Q: The target is a DUF1877 family protein from Cyanophyceae: MGTTIWVLSKSKMTEGDDLDHSALFYAVEMLDPICEKLGLVKLSSFLDWTDFNINMSEDEEFPDEDTLRDTTSWFSPSEALPMLRALREYVKNSESERKSLFEQGKEHLSEELIEDLEDCIAKVEQISADGDLFHFCVVM

The starting nanobody is: QLQLVESGGGLVQAGGSLRLSCTASGSVYAMGWFRQGPGKEREFVAYIDWTNGNTYYADSVKGRFTISRDNAKNTLYLQMNSLKSEDTAVYYCAAASFSDDGAYVWGKGTRVTVSS

Predicted starting complex, target first:
Amino acid sequence: MGTTIWVLSKSKMTEGDDLDHSALFYAVEMLDPICEKLGLVKLSSFLDWTDFNINMSEDEEFPDEDTLRDTTSWFSPSEALPMLRALREYVKNSESERKSLFEQGKEHLSEELIEDLEDCIAKVEQISADGDLFHFCVVM
Amino acid sequence: QLQLVESGGGLVQAGGSLRLSCTASGSVYAMGWFRQGPGKEREFVAYIDWTNGNTYYADSVKGRFTISRDNAKNTLYLQMNSLKSEDTAVYYCAAASFSDDGAYVWGKGTRVTVSS
Repeated sequence: MGTTIWVLSKSKMTEGDDLDHSALFYAVEMLDPICEKLGLVKLSSFLDWTDFNINMSEDEEFPDEDTLRDTTSWFSPSEALPMLRALREYVKNSESERKSLFEQGKEHLSEELIEDLEDCIAKVEQISADGDLFHFCVVM
Repeated sequence: QLQLVESGGGLVQAGGSLRLSCTASGSVYAMGWFRQGPGKEREFVAYIDWTNGNTYYADSVKGRFTISRDNAKNTLYLQMNSLKSEDTAVYYCAAASFSDDGAYVWGKGTRVTVSS
């Protein structure tokens, strides 16, 4: 079982989507410095860890949807999209640089990273078109 | 590699108070306390989301324990009040980070003994 990222919208609070974004999750720590060098907001700024932490608590008291909506952080797509698009171009540019974003033994995830970014961008663009807010939900 | 160092454990009388600390050596995104009593499985106590400050507590400690953080010192605290013998355990600090396959990074633990 690996940790992944789902794209959630504030209004819908969907149960996540049909596609996990595990390659993106494992690349965040190495992508953040790239965001900084490009003068862009860090990818990690848009993560919400609430679901991950509740699952680690073995929770019998999972908060209801309205409570989660009201107590977690939500972000404008316009704050994230320039960064996400720049990261997509960066990772498409070189297979060797894309592989270097992952620990030894996880380089196979580099093949999925482009698809994860493209799917996340498409979802965040749809949320923007809906006039909504989003976050990247970290899920176990 | 992220390291977590707990302190503050000890022997205390029932009804007493104790404060645990945990200092992280690197970036963290959520931190919490777990405990393992004699002959028991490790169980959740409390956690705090490091980015937004939201807190969550196990039912057995609600109203008695308070989790908090000091971002400048990269330090997590657990204030334990109204201690009971059932709170006797080794208390572990744990942190969420990108460096593991969906698991917390764990500290070595600090022992708390509550005497009757």

How does it sit?

A: Structures and binding effects here are all computed, not measured. Numbering is sequential along each chain, not by antibody convention. Binder Phe98 lies against target Phe25, Val28, Glu29, Leu47 and Trp49. Binder Ala96 meets target Trp49 and Phe52, while binder Tyr104 rests on target Phe52 and Met56 and hydrogen-bonds to Asn53.

Q: What does the binder substitution Asp101 to Ser do?

A: It is expected to hurt. Asp101 only grazes target Thr3, and the mutant cannot be placed reliably, so contacts do not explain why.

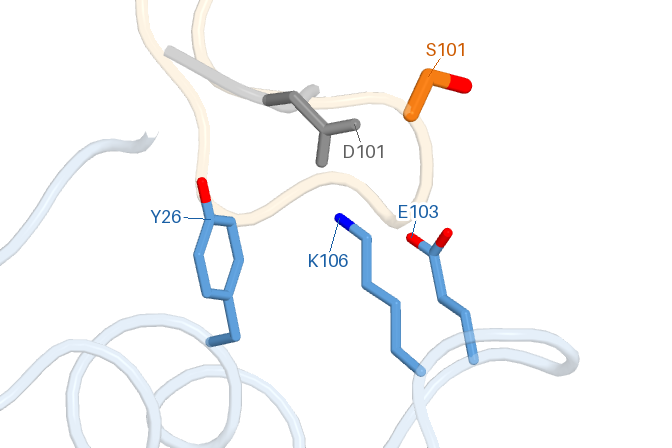
Asp101 to Ser on the earlier pose, old side chain gray and new orange, with target Tyr26, Glu103 and Lys106 blue. Each close-up shows one of several predicted models, with close polar atoms joined by dashes; the discussion ignores those that don't recur across predictions.

Q: Asn52 to Arg with Ala103 to Gly?

A: The predicted effect is about neutral, so the baseline, the best design so far, stays. Arg52 rests on target Phe75, whereas Asn52 skims Asp48 and Ser73. Gly103 adds only a faint touch on target Phe52.

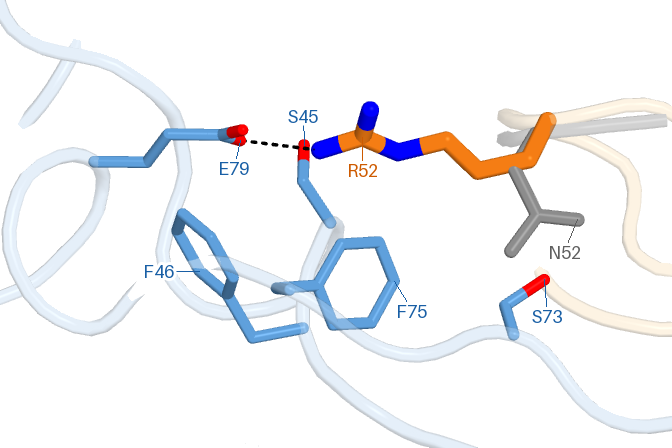
Asn52 to Arg on the new pose, with target Ser73, Phe75 and Glu79.

Q: Tyr47 to His, Asn54 to Asp and Asp100 to Glu?

A: This mutant is a poorer predicted binder, with no dependable pose. In the baseline, Tyr47 contacts target Asn53, Asn54 hydrogen-bonds to target Thr71's backbone, and Asp100 brushes target Tyr26. Any of the substitutions could be responsible.

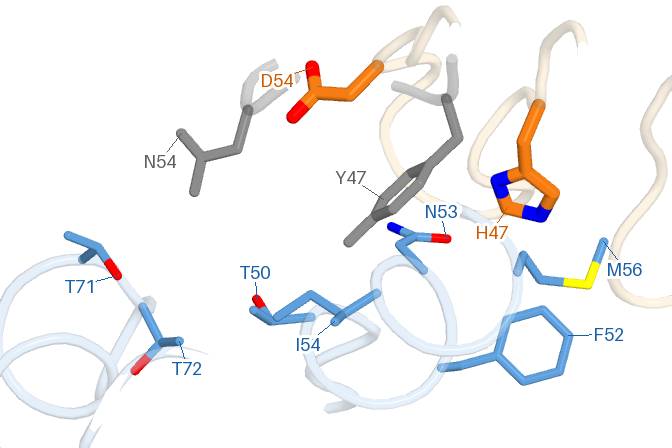
Tyr47 to His and Asn54 to Asp, with target Thr50, Asn53 and Thr71.

Q: Tyr104 to Trp?

A: The calculation disfavors it, and its placement is uncertain. The bulkier ring lacks tyrosine's hydroxyl and may be unable to combine packing against target Phe52 and Met56 with bonding to Asn53.

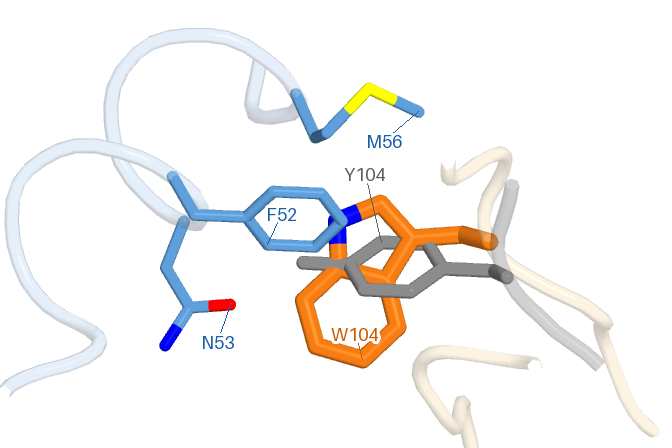
Tyr104 to Trp, with target Phe52, Asn53 and Met56.

Q: What about Tyr29 to Phe, Asn52 to Leu and Phe98 to Leu?

A: The predicted effect is negative. Tyr29 originally lies against target Ser44 and Trp49, Asn52 makes little contact, and Phe98 covers its largely nonpolar patch. Leucine may cover less, but the pose is unreliable and no substitution is isolated.

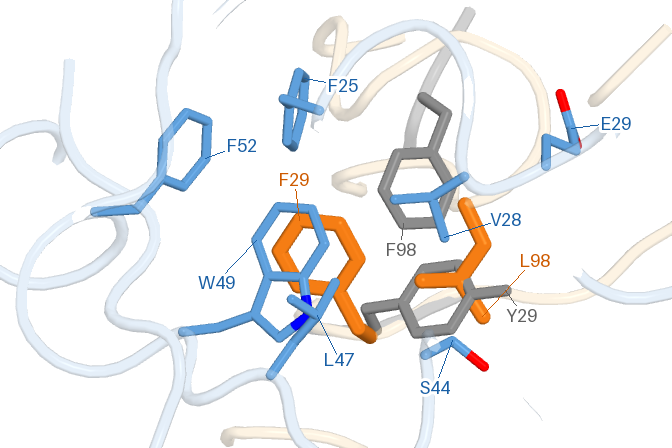
Phe98 to Leu and Tyr29 to Phe on the earlier pose, with target Phe25, Ser44 and Trp49.

Q: Phe98 to Gly alone?

A: It is expected to hurt, and no clear pose emerges. Glycine removes the ring spanning target Phe25, Val28 and Trp49, probably leaving that hydrophobic surface uncovered.

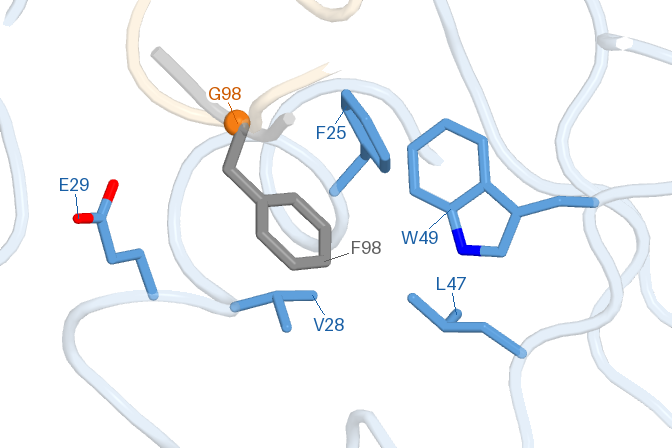
Phe98 to Gly, with target Phe25, Val28 and Trp49.

Q: Asn52 to Arg with Ala96 to Val?

A: This is a far better predicted binder and becomes the baseline. Arg52 replaces glancing contacts with packing against target Ser73 and Phe75. Val96 keeps alanine's partners, target Trp49 and Phe52, and may fill the space beside those rings better. The earlier neutral Arg52 mutant points toward valine, but neither substitution appears alone.

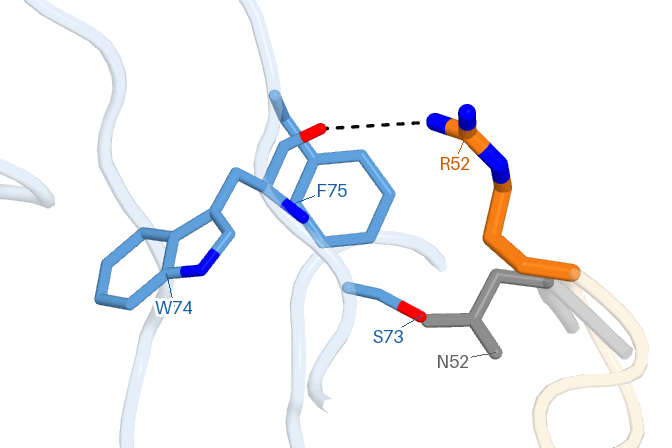
Asn52 to Arg on the new pose, with target Ser73, Trp74 and Phe75.

Q: Thr51 to Val?

A: It is favored by the calculation and carried forward. Threonine hardly reaches target Ser45, while valine, with a methyl replacing the hydroxyl, settles against it. Elsewhere, binder Glu41 and Arg42 gain contacts with target Glu58, binder Asp59 leaves the like-charged target Glu60, and binder Phe44 loses packing against target Ser57, so the benefit may not be purely local.

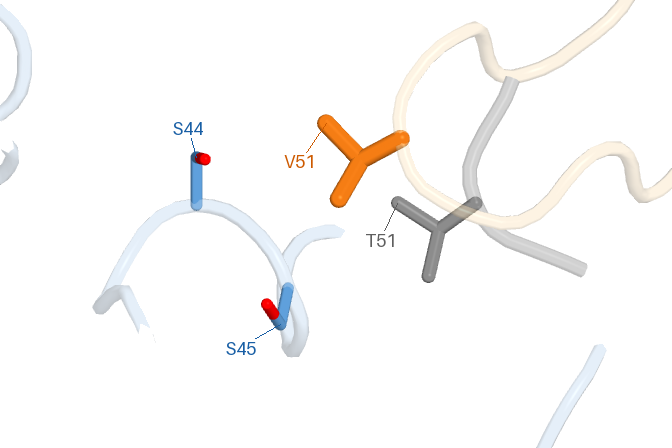
Thr51 to Val, with target Ser44 and Ser45.

Q: Ser97 to Gly?

A: The predicted effect is strongly negative. A faint touch on target Phe25 disappears, as does binder Tyr47's hydrogen bond to target Thr50's backbone. Glycine's flexibility may unsettle the loop carrying binder Phe98.

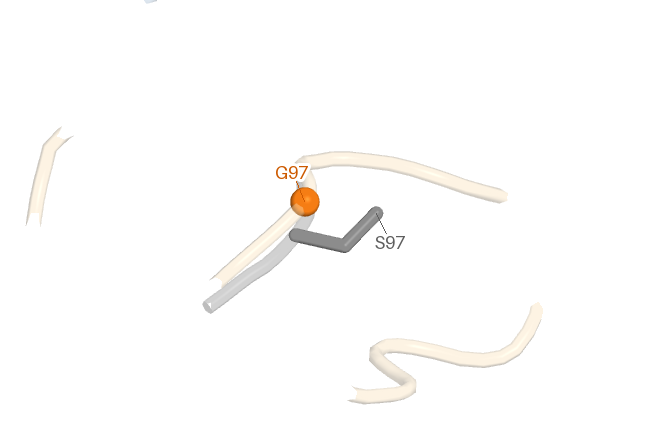
Ser97 to Gly, with no target residue near enough to draw.

Q: Ala30 to Val, Asn54 to Ser and Ser97 to Thr?

A: Together they are expected to hurt. Val30 keeps alanine's contact with target Trp49, and Thr97 only skims target Phe25 and Trp49. The shorter Ser54 loses asparagine's hydrogen bond to target Ser73, a plausible but unproven cause.

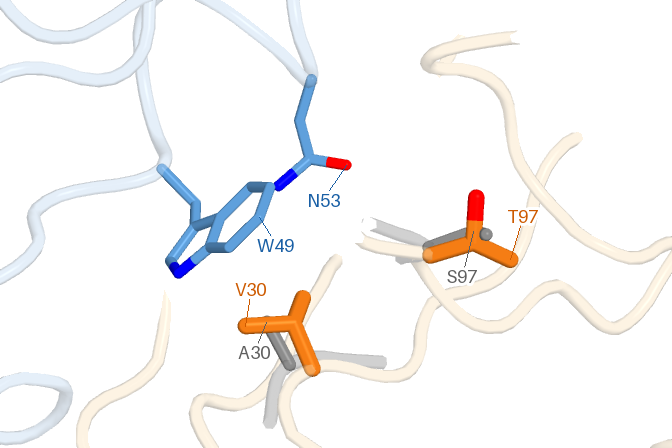
Ala30 to Val and Ser97 to Thr, with target Trp49 and Asn53.

Q: How does Asp100 to Leu fare?

A: It gives a far poorer predicted binder. In this baseline, Asp100 forms a salt bridge with target Lys106, despite sitting near target Glu103. Leucine makes no lasting contact, suggesting the charge pairing matters. Binder Tyr47 also loses its bond to target Thr50's backbone.

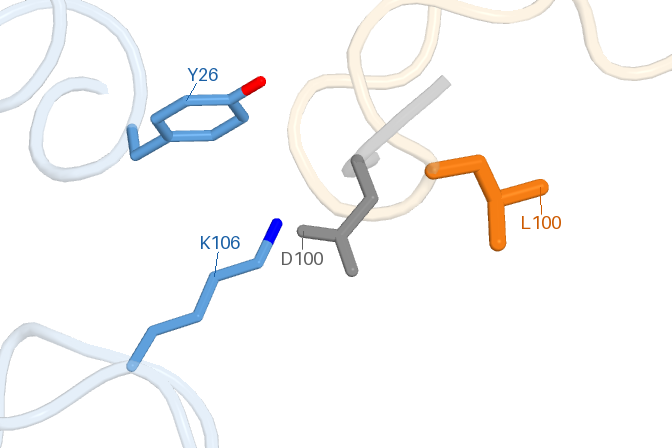
Asp100 to Leu, with target Tyr26 and Lys106.

Q: Thr55 to Lys, Tyr56 to Met and Tyr104 to Val?

A: The calculation strongly disfavors them. Lys55 loses a slight touch on target Thr71. Met56 keeps target Thr50 but drops Ile54 and Thr71, and Val104 keeps its packing partners but cannot bond to target Asn53. Binder Tyr47 also releases target Thr50. New polar contacts elsewhere apparently fail to compensate.

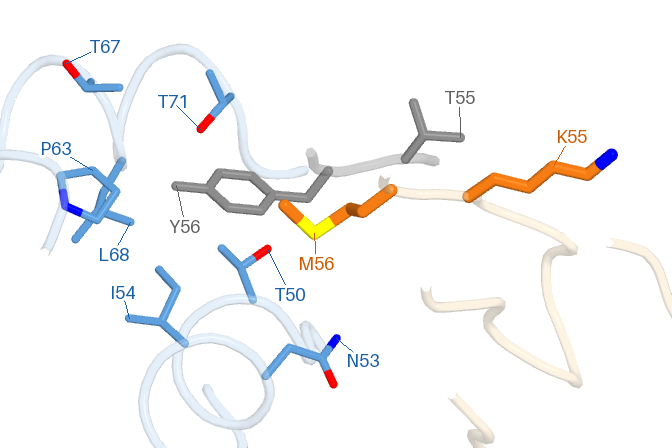
Tyr56 to Met and Thr55 to Lys, with target Thr50, Ile54 and Thr71.

Q: Ala30 to Val and Ser97 to Thr, now with Ala103 to Leu?

A: The predicted effect is positive, and all three join the baseline. Contacts do not explain it: Val30 still meets target Trp49, while Thr97 and Leu103 have no steady partners. Compared with the related earlier mutant, keeping Asn54, adding Leu103 or both could make the difference.

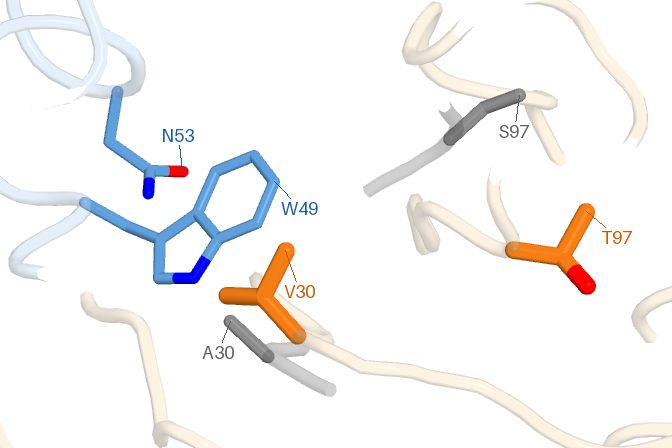
Ala30 to Val and Ser97 to Thr, with target Trp49 and Asn53.

Q: Phe98 to Tyr, Ser99 to Asp and Tyr104 to Thr?

A: They are expected to hurt greatly, and the pose is unresolved. Possible causes include a hydroxyl entering Phe98's nonpolar site, an acid where Ser99 brushes target Glu29, and loss of Tyr104's ring.

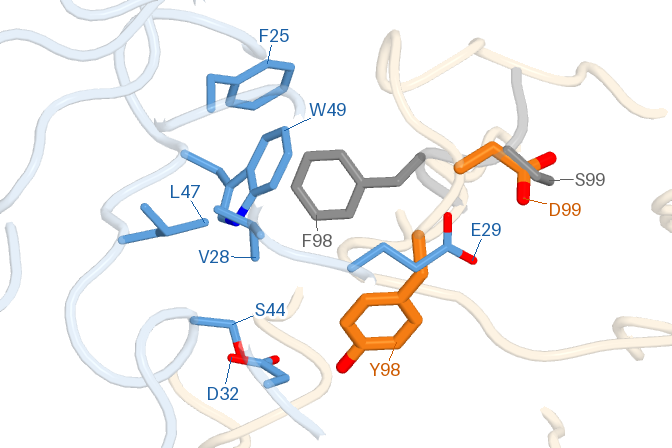
Phe98 to Tyr and Ser99 to Asp on the earlier pose, with target Phe25, Glu29 and Trp49.

Q: Tyr104 to Asp?

A: This mutant is a much poorer predicted binder and has no reliable placement. A short, charged side chain probably suits target Phe52 and Met56 badly and may not reach Asn53 as tyrosine does.

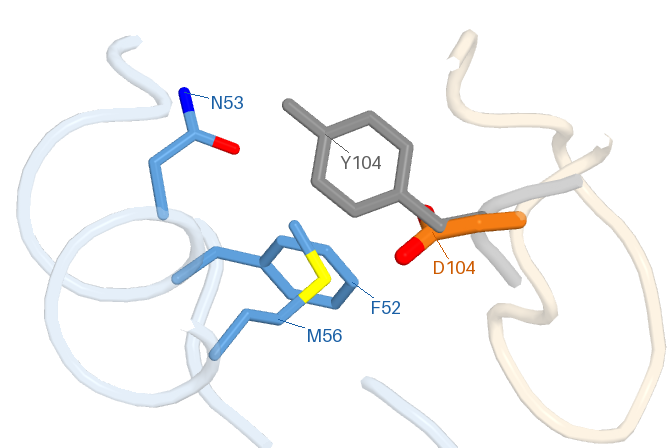
Tyr104 to Asp, with target Phe52, Asn53 and Met56.

Q: Asp49 to Arg?

A: The predicted effect is strongly negative. Asp49 merely grazes target Leu47. Although target Asp48 might attract a positive charge, arginine may be too bulky here; without a trustworthy pose, that remains a guess.

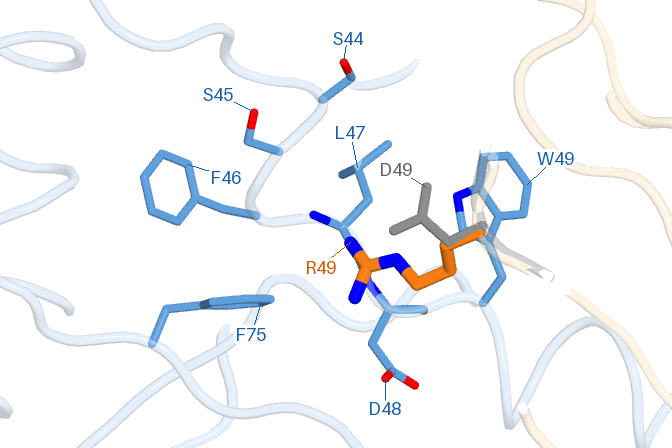
Asp49 to Arg on the earlier pose, with target Leu47, Asp48 and Trp49.

Q: Val51 to Gln with Asn54 to Lys?

A: The pair is heavily disfavored by the calculation. Gln51 trades packing against target Ser44 and Ser45 for a hydrogen bond to Ser44. Lys54 loses the bond to target Ser73 and makes only glancing contacts. Either longer side chain may fit poorly.

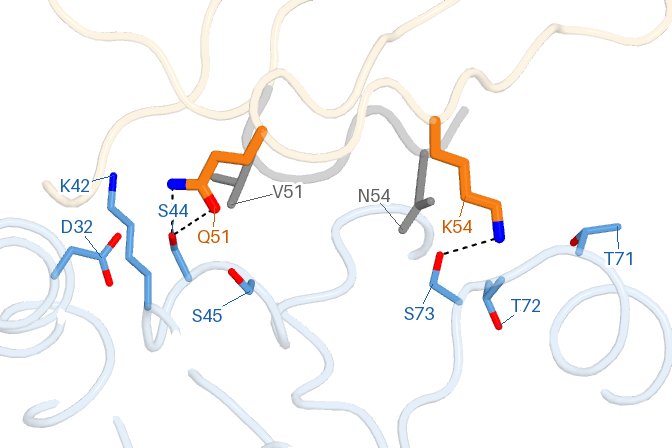
Val51 to Gln and Asn54 to Lys, with target Ser44, Ser45 and Ser73.

Q: Which design comes out best overall?

A: The one carrying Val30, Val51, Arg52, Val96, Thr97 and Leu103: QLQLVESGGGLVQAGGSLRLSCTASGSVYVMGWFRQGPGKEREFVAYIDWVRGNTYYADSVKGRFTISRDNAKNTLYLQMNSLKSEDTAVYYCAAVTFSDDGLYVWGKGTRVTVSS

It is a far better predicted binder than the start, with a confidently modelled interface.

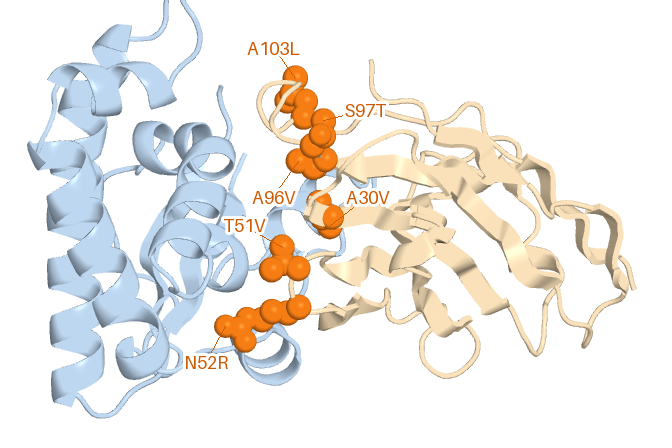
The final complex, target pale blue and binder pale orange, with substituted side chains as orange spheres.

Q: What does this target want from a binder?

A: The predictions favor nonpolar cover for target Trp49 and its neighbors, supplied by binder Val30, Val96 and Phe98, plus a compact Val51 against target Ser44 and Ser45. Binder tyrosines suit the adjoining surface: Tyr104 on target Phe52, Asn53 and Met56, and Tyr47 and Tyr56 around target Thr50.

Around that core, they favor binder Asn54 bonding to target Ser73, and binder Arg52 lying on target Phe75 while pairing with Glu79. They also favor keeping binder Asp100 and Asp101; the latter pairs with target Lys106 in the final model.

They disfavor glycine at binder positions 97 and 98, leucine at 100, serine at 101, arginine at 49, and every mutant tried that replaces Tyr104.